# Designing a nanobody against ArdR

The target was the ArdR protein from Gammaproteobacteria.

Target sequence: MKTRQLFKAARKFRKDYCLQGGVVLIYNGQIYGWKDKVRSPCSEKPGAVAIDERGNRWIAAGGDPYNGAEKWEPISRGAEQHDQ

Starting nanobody, numbered sequentially along the chain: QVQLVESGGGSAQPGGSLRLSCAVSGSISRILSVGWFRQAPGKQRELVARILPRPGTTNYADSVKGRFTISRDNGWNTVYLQSNSLKPEDSAVYYCNVMLLNGGAGETEFYWGQGTQVTVSS

The two are predicted to dock like this:
């Protein structure tokens, strides 16, 4: 349910803003931007999610909200969290 | 960088009109969209209207359709929100928003104005 809605929202965001490729960025269930590729993790808060057009996802992990995250970790399709 | 300055807010009677303006300065050649959002006390900021990159595409909140019109001048120097048939529930701080594509950094950027208060008497 939540993952399906996020993919739909990311597709709509790309359509509305004519953004192809790259990743749509999500934090606390809300889209906050787009980047042409997964870039430095320290630019994002820990817990931010990147979604590409193929459905691949990464979560920004480690670090803290002030300094940003330390790494991007791939999210497997079966390991998503719905109640955070 | 881009700077946004809203004007045109103020008080109105129910059924009245206000025209909000947003002066946009800086690098505007990469503007993806412009819009107006509003926030009433105790509520989340909500989209009111925006112009999208697809030609001729505008989006309006259901609550303002038919009453509000978003427009811009030819040079994207000023974005307008013509707000007609105002209701007390339209009272809020109105924010201009611009979305840019920063080609050098390969990312979208959002810019917000400081807001202009609209108050509609009941």
């Amino acid at each position: 349910m939540k993952t399906r809605q996020l993919f739909k929202a990311a597709r709509k965001f790309r359509k509305d803003y004519c953004l192809q490729g790259g990743v749509v960025l999500i934090y606390n269930g809300q889209i906050y931007g787009w980047k042409d590729k997964v870039r430095s993790p320290c630019s994002e808060k820990p817990g931010a999610v990147a979604i590409d057009e193929r459905g691949n996802r990464w979560i920004a992990a480690g670090g803290d909200p002030y300094n940003g995250a330390e790494k991007w970790e791939p999210i497997s399709r079966g390991a998503e969290q719905h109640d955070q | 960088q881009v700077q946004l300055v809203e004007s045109g807010g103020g008080s109105a009677q129910p059924g009245g009109s206000l025209r909000l303006s947003c002066a946009v300065s800086g690098s505007i050649s990469r503007i993806l969209s412009v819009g107006w959002f509003r926030q009433a006390p105790g509520k989340q900021r909500e989209l009111v209207a925006r112009i999208l990159p697809r030609p001729g595409t505008t989006n309006y909140a259901d609550s303002v359709k038919g009453r509000f019109t978003i427009s811009r001048d030819n040079g994207w120097n000023t974005v307008y929100l013509q707000s007609n048939s105002l209701k007390p529930e339209d009272s809020a701080v109105y924010y201009c928003n611009v979305m840019l594509l920063n080609g050098g950094a390969g990312e979208t950027e959002f810019y917000w104005g400081q807001g202009t208060q609209v108050t509609v008497s009941s």

None of these nanobodies was made or assayed, so every structure and binding effect described here is a computed prediction.

## CDR3 and the target's strands

The first trial, Leu52Ile/Thr108Ala/Glu109Tyr, ranked better than the starting design. In CDR3, Glu109 had made no stable contact, whereas Tyr109 packed against target Leu25, Tyr32 and Glu44 and hydrogen-bonded to Glu44. Ala108 gave up threonine's packing but kept the backbone hydrogen bonding to target Trp34, while Ile52 in CDR2 only grazed target Asp16. The pose shifted, bringing binder Phe110 onto target Phe13 and Tyr17. The new aromatic packing was a plausible source of the gain, although no mutation was tested alone. This design became the parent.

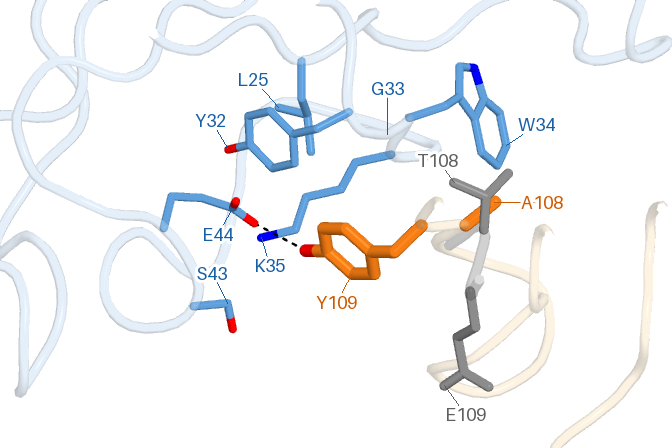
Thr108Ala and Glu109Tyr near target Leu25, Tyr32, Trp34 and Glu44, with old side chains in gray, new ones in orange and target residues in blue. In every panel, a dashed line is a polar contact in that particular model; the text counts only contacts that most of the models share.

Met99Ile/Ala105Phe/Tyr109Ala, all in CDR3, was predicted to bind far worse than that parent. Ala109 lost all of the tyrosine's contacts, Ile99 reached target Tyr17 but no longer Phe13, and Phe105 found no steady partner. The pose moved, and the backbone link between binder Phe110 and target Tyr32 broke. The result was consistent with an anchoring role for Tyr109, though the other mutations may have contributed.

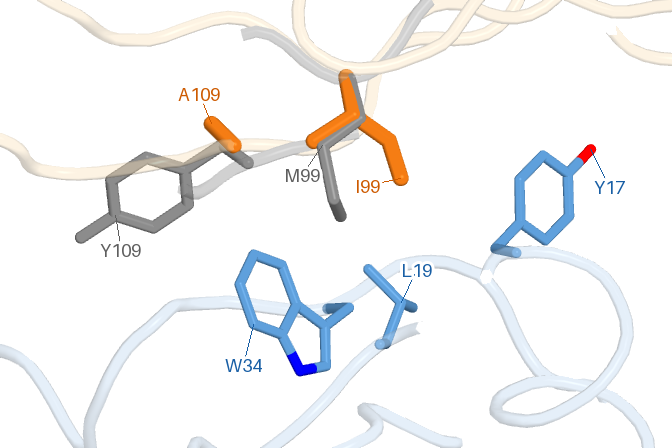
Tyr109Ala and Met99Ile near target Tyr17, Leu19 and Trp34, with the old binder laid onto the new pose.

The next trial, Gly106Ala/Ala108Thr/Phe110Val, also ranked far worse. Binder Phe110 had packed against target Phe13, Tyr17 and Tyr32, but the smaller valine reached only Phe13. Ala106 gained packing on target Asp36 while losing the backbone hydrogen bond to Arg39, and Thr108 did not recover its original packing. Backbone pairing with the target survived at all three positions, suggesting that it was insufficient without the surrounding contacts.

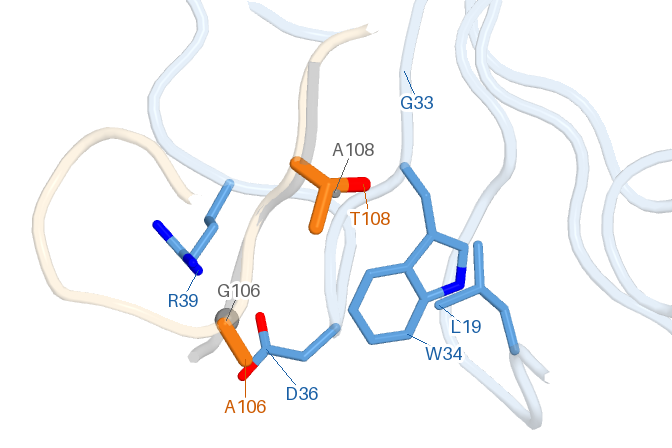
Gly106Ala and Ala108Thr beside target Leu19, Trp34, Asp36 and Arg39.

With Met99Val/Glu107Asp/Ala108Trp, predicted binding was worse. Trp108 added packing on target Leu19 and Trp34, and Asp107 kept glutamate's salt bridge to target Arg39 while adding one to Lys35. However, Val99 lost target Phe13, binder Tyr109 lost target Leu25, and binder Ser33 and Arg50 stopped packing on target Tyr17. The new contacts apparently did not make up for those given up.

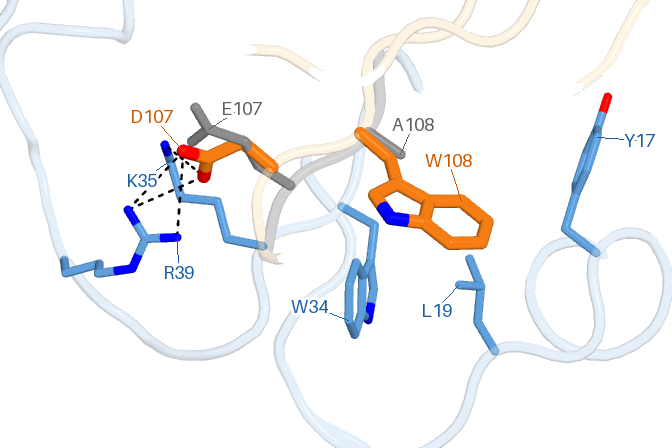
Ala108Trp and Glu107Asp near target Leu19, Trp34, Lys35 and Arg39.

## Around target Tyr17 and Asp36

The single CDR1 mutation Ser33Tyr ranked far worse than the parent. Both serine and tyrosine packed against Tyr17 on the target's helix, so the larger side chain gained no new partner. Binder Arg50 meanwhile lost its packing on that same residue, which suggested that the added ring crowded the site.

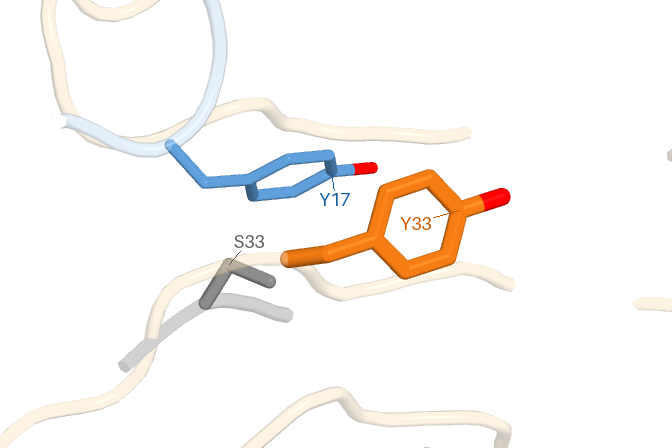
Ser33Tyr beside target Tyr17.

Ser33Asp/Arg50Leu/Ile52Thr was likewise predicted to bind far worse. In CDR2, Leu50 still packed on target Tyr17 but could not supply arginine's hydrogen bond, and Thr52 lost even the light touch on target Asp16. Binder residues Phe37, Leu47 and Asn97 picked up contacts with the helix. Removing a positive charge and adding a negative one near target Asp16 may have outweighed these gains.

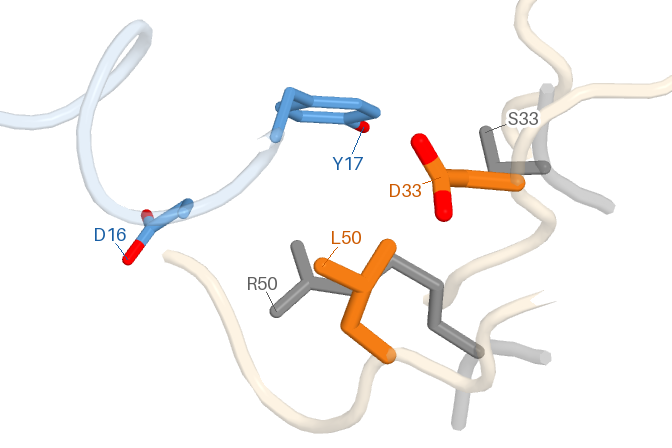
Arg50Leu and Ser33Asp near target Asp16 and Tyr17.

Gly106Arg, made alone in CDR3, ranked better. Glycine had offered only backbone hydrogen bonds, to Asp36 and Arg39 in a target loop. Arginine kept these, packed against both residues and formed a salt bridge with Asp36. A long, basic side chain evidently suited this spot, despite the like charges of target Lys37 and Arg39 nearby. The mutation was carried forward in the new parent.

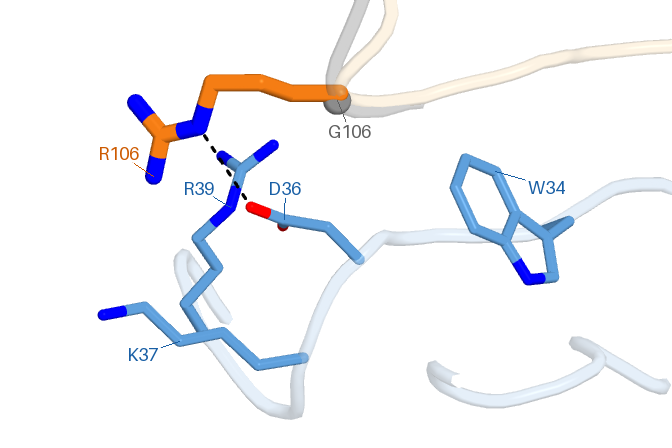
Gly106Arg among target Trp34, Asp36, Lys37 and Arg39.

Against this parent, Leu32Met/Ser33Arg/Ala105Leu was predicted to bind far worse. Binder Arg33 hydrogen-bonded to the backbone of target Tyr17 and Cys18 and packed on Tyr17 and Leu19. Yet binder Met32 lost leucine's contact with target Leu19, Leu105 made no lasting contact, and the pose shifted. Binder Arg50 also lost its hydrogen bond to target Tyr17, so bulk at position 33 may again have disturbed its neighbor.

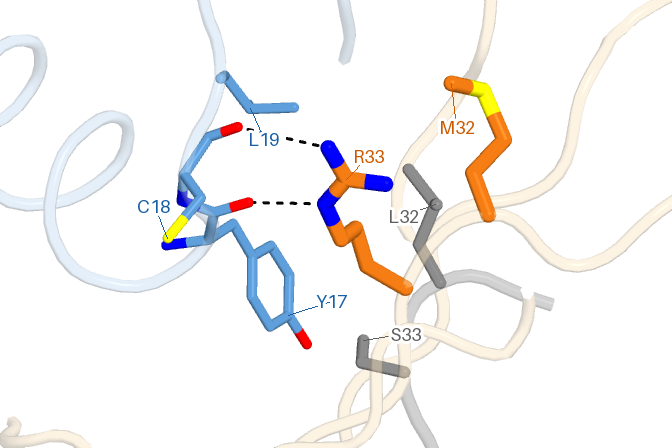
Ser33Arg and Leu32Met near target Tyr17, Cys18 and Leu19.

A far worse ranking also followed Ser33Tyr/Arg50Tyr/Tyr109His. Binder Arg50 had been salt-bridged to target Asp16 and hydrogen-bonded to Tyr17, whereas Tyr50 held neither. His109 retained target Tyr32 but lost Leu25 and Glu44, and binder Phe110 lost its packing on target Phe13 and its backbone link to Tyr32. Since Ser33Tyr had been very costly alone, the separate effects of the other mutations could not be judged.

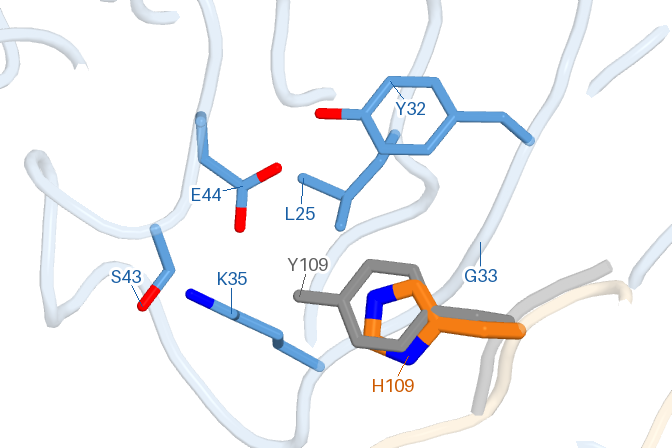
Tyr109His near target Leu25, Tyr32 and Glu44.

Pro53Ala left the ranking about the same. Neither proline nor alanine at this CDR2 position made steady contact with the target, so there was little to gain or lose. The parent kept its proline.

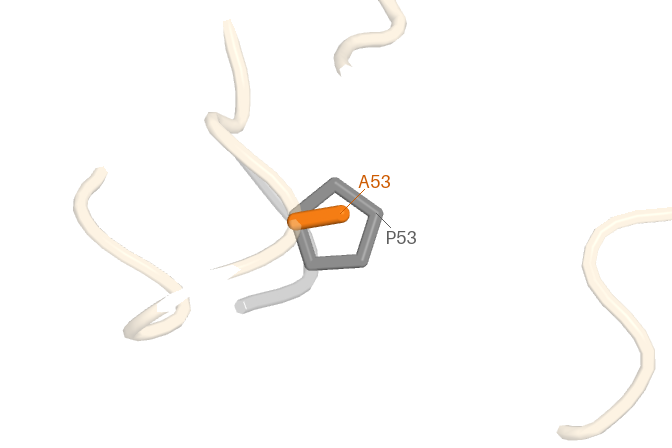
Pro53Ala, with no target residue close enough to be drawn.

Arg106Lys, too, was predicted to bind about as well as the parent. Lysine kept the backbone hydrogen bonds and the packing on target Asp36. It lost the salt bridge and the packing on target Arg39, but also avoided the close approach to positive charges. These effects may have canceled, and the salt bridge itself appeared dispensable. Arg106 was retained.

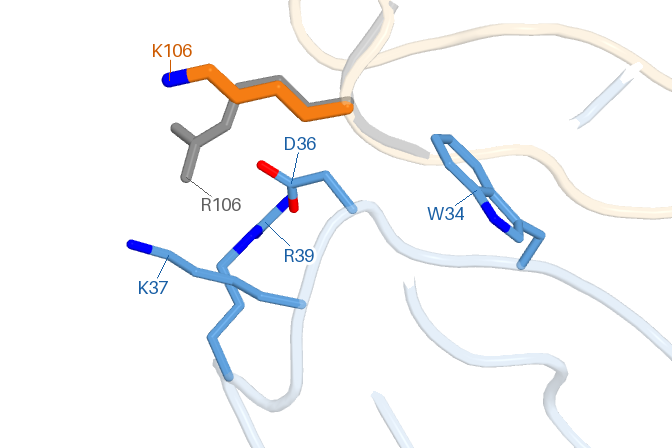
Arg106Lys beside target Asp36, Lys37 and Arg39.

## CDR1 and CDR3 at the aromatic surface

Leu32Val/Met99Leu/Leu101Tyr ranked better than the parent. Leu99 preserved methionine's packing on target Phe13 and Tyr17, unlike the β-branched isoleucine and valine tried earlier. Binder Val32 let go of target Leu19, while Tyr101 in CDR3 packed against it where leucine had only brushed it. Binder Phe110 additionally reached target Ile31. A closer hydrophobic fit was a reasonable explanation, though it could not be assigned to one mutation. All three passed into the new parent.

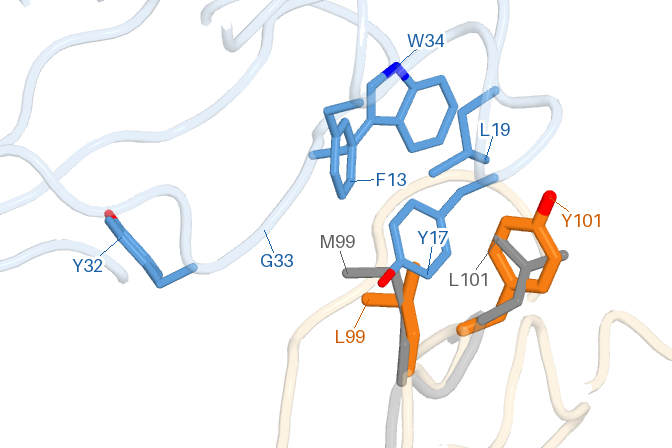
Met99Leu and Leu101Tyr near target Phe13, Tyr17, Leu19 and Trp34.

Predicted binding was far worse with Val32Pro/Tyr109Trp/Phe110Trp. Trp109 packed on target Leu25, Tyr32, Gly33 and Lys35 but lost the hydrogen bond to Glu44. Trp110 reached only the partners phenylalanine already had, and binder Pro32 made no stable contact. Elsewhere, binder Arg50 lost its hydrogen bond to target Tyr17, and Tyr101 left target Leu19. The larger rings may have unsettled the fit, or proline may have constrained CDR1.

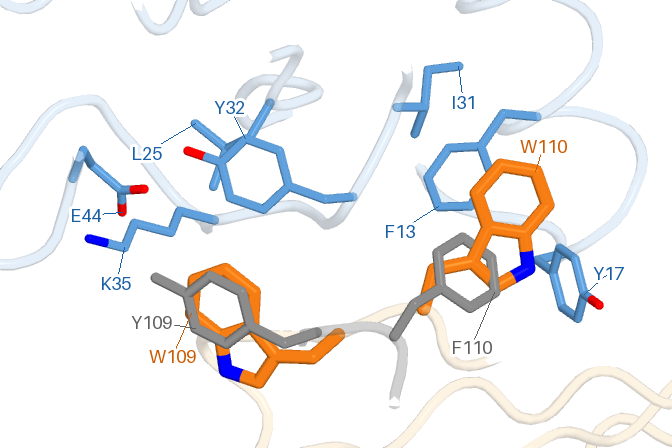
Phe110Trp and Tyr109Trp among target Phe13, Tyr17, Leu25, Ile31, Tyr32 and Glu44.

Ala105Arg ranked about level with the parent and was not kept. Like alanine, arginine made only glancing contact with target Trp34, suggesting that this CDR3 side chain lay largely outside the interface.

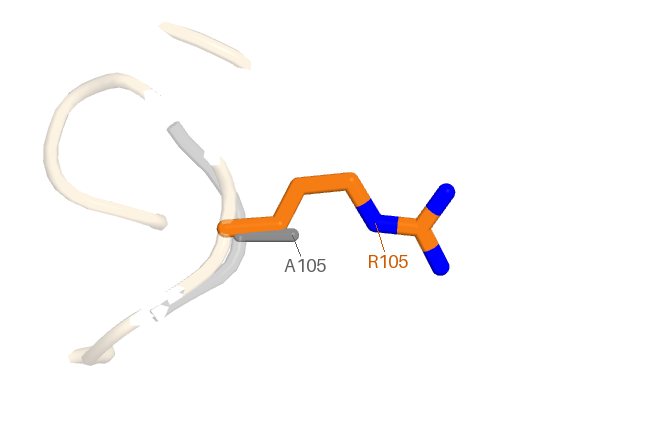
Ala105Arg, with no target residue near enough to be shown.

Ser33Glu was predicted to bind worse. Glutamate packed on target Tyr17 just as serine had, so the contacts did not explain the decline. Extra bulk, perhaps with an unpaired charge, was a possible cause.

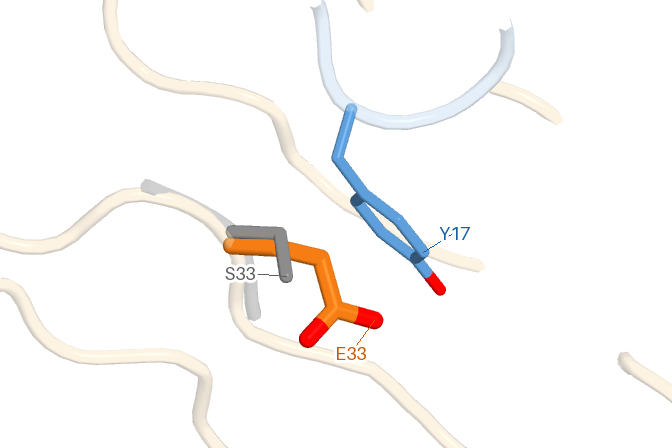
Ser33Glu beside target Tyr17.

Ala105Tyr/Ala108Glu/Phe110Ile ranked far worse. Glu108 added packing on target Trp34, which Tyr105 only skimmed, but Ile110 no longer reached target Ile31. Binder Arg50 lost its packing on target Asp16 and Tyr17 and its hydrogen bond to Tyr17, bonding to the Asp16 backbone instead. Replacing the flat ring at position 110 may have altered the fit along the helix, although this mutation was not isolated.

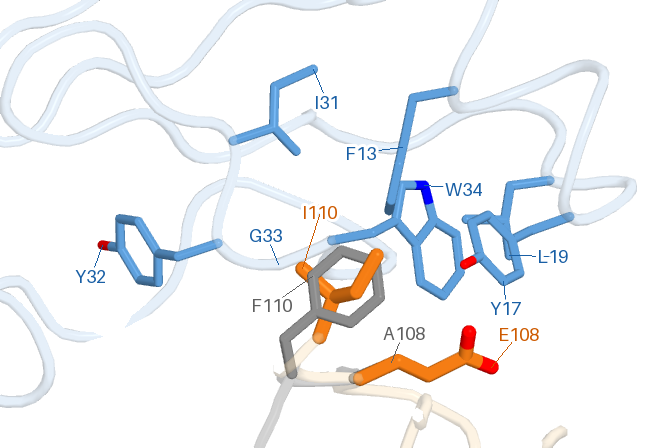
Phe110Ile and Ala108Glu near target Phe13, Tyr17, Ile31, Tyr32 and Trp34.

## The interface as a whole

The best design was the parent established in the twelfth trial, carrying Leu32Val/Leu52Ile/Met99Leu/Leu101Tyr/Gly106Arg/Thr108Ala/Glu109Tyr. It ranked far better than the starting nanobody, and its interface was modelled with confidence.

Final sequence: QVQLVESGGGSAQPGGSLRLSCAVSGSISRIVSVGWFRQAPGKQRELVARIIPRPGTTNYADSVKGRFTISRDNGWNTVYLQSNSLKPEDSAVYYCNVLLYNGGAREAYFYWGQGTQVTVSS

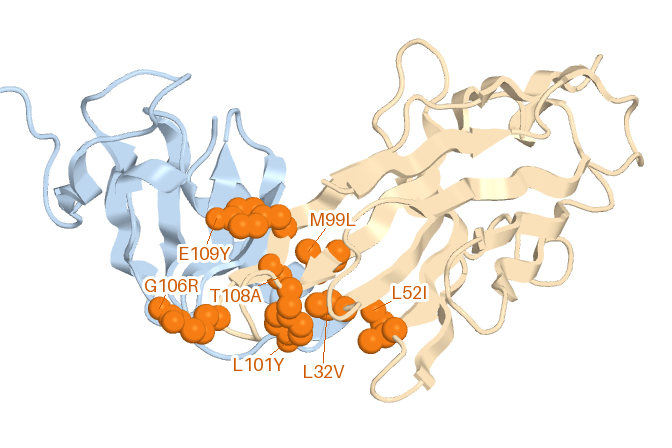
The final complex, with the target in pale blue, the binder in pale orange and side chains that differ from the start as orange spheres.

The predictions favored a CDR3 whose backbone paired with the target, through binder positions 106, 108 and 110 bonding to target Asp36, Trp34 and Tyr32, respectively. Along this stretch they favored a long basic residue at 106, an acidic one at 107 facing target Arg39, and a small alanine at 108. Binder Tyr109 combined packing on target Leu25 and Tyr32 with a hydrogen bond to Glu44, and Phe110 spanned target Phe13, Tyr17, Ile31 and Tyr32.

At the target's helix, the predictions favored a small, neutral serine at binder position 33, arginine at 50 to engage target Asp16 and Tyr17, and leucine or methionine at 99 to cover target Phe13 and Tyr17. Binder Ile52 added packing on target Tyr17, and Tyr101 covered target Leu19.

The clearest things to avoid were bulk or negative charge at binder position 33. Replacing Arg50, Tyr109 or Phe110, enlarging Ala108 or putting a β-branched residue at 99 also accompanied worse predicted binding, though always alongside other mutations. Binder positions 53 and 105 offered little to gain. Overall, the predictions favored side chains that filled this aromatic surface without displacing the contacts around them.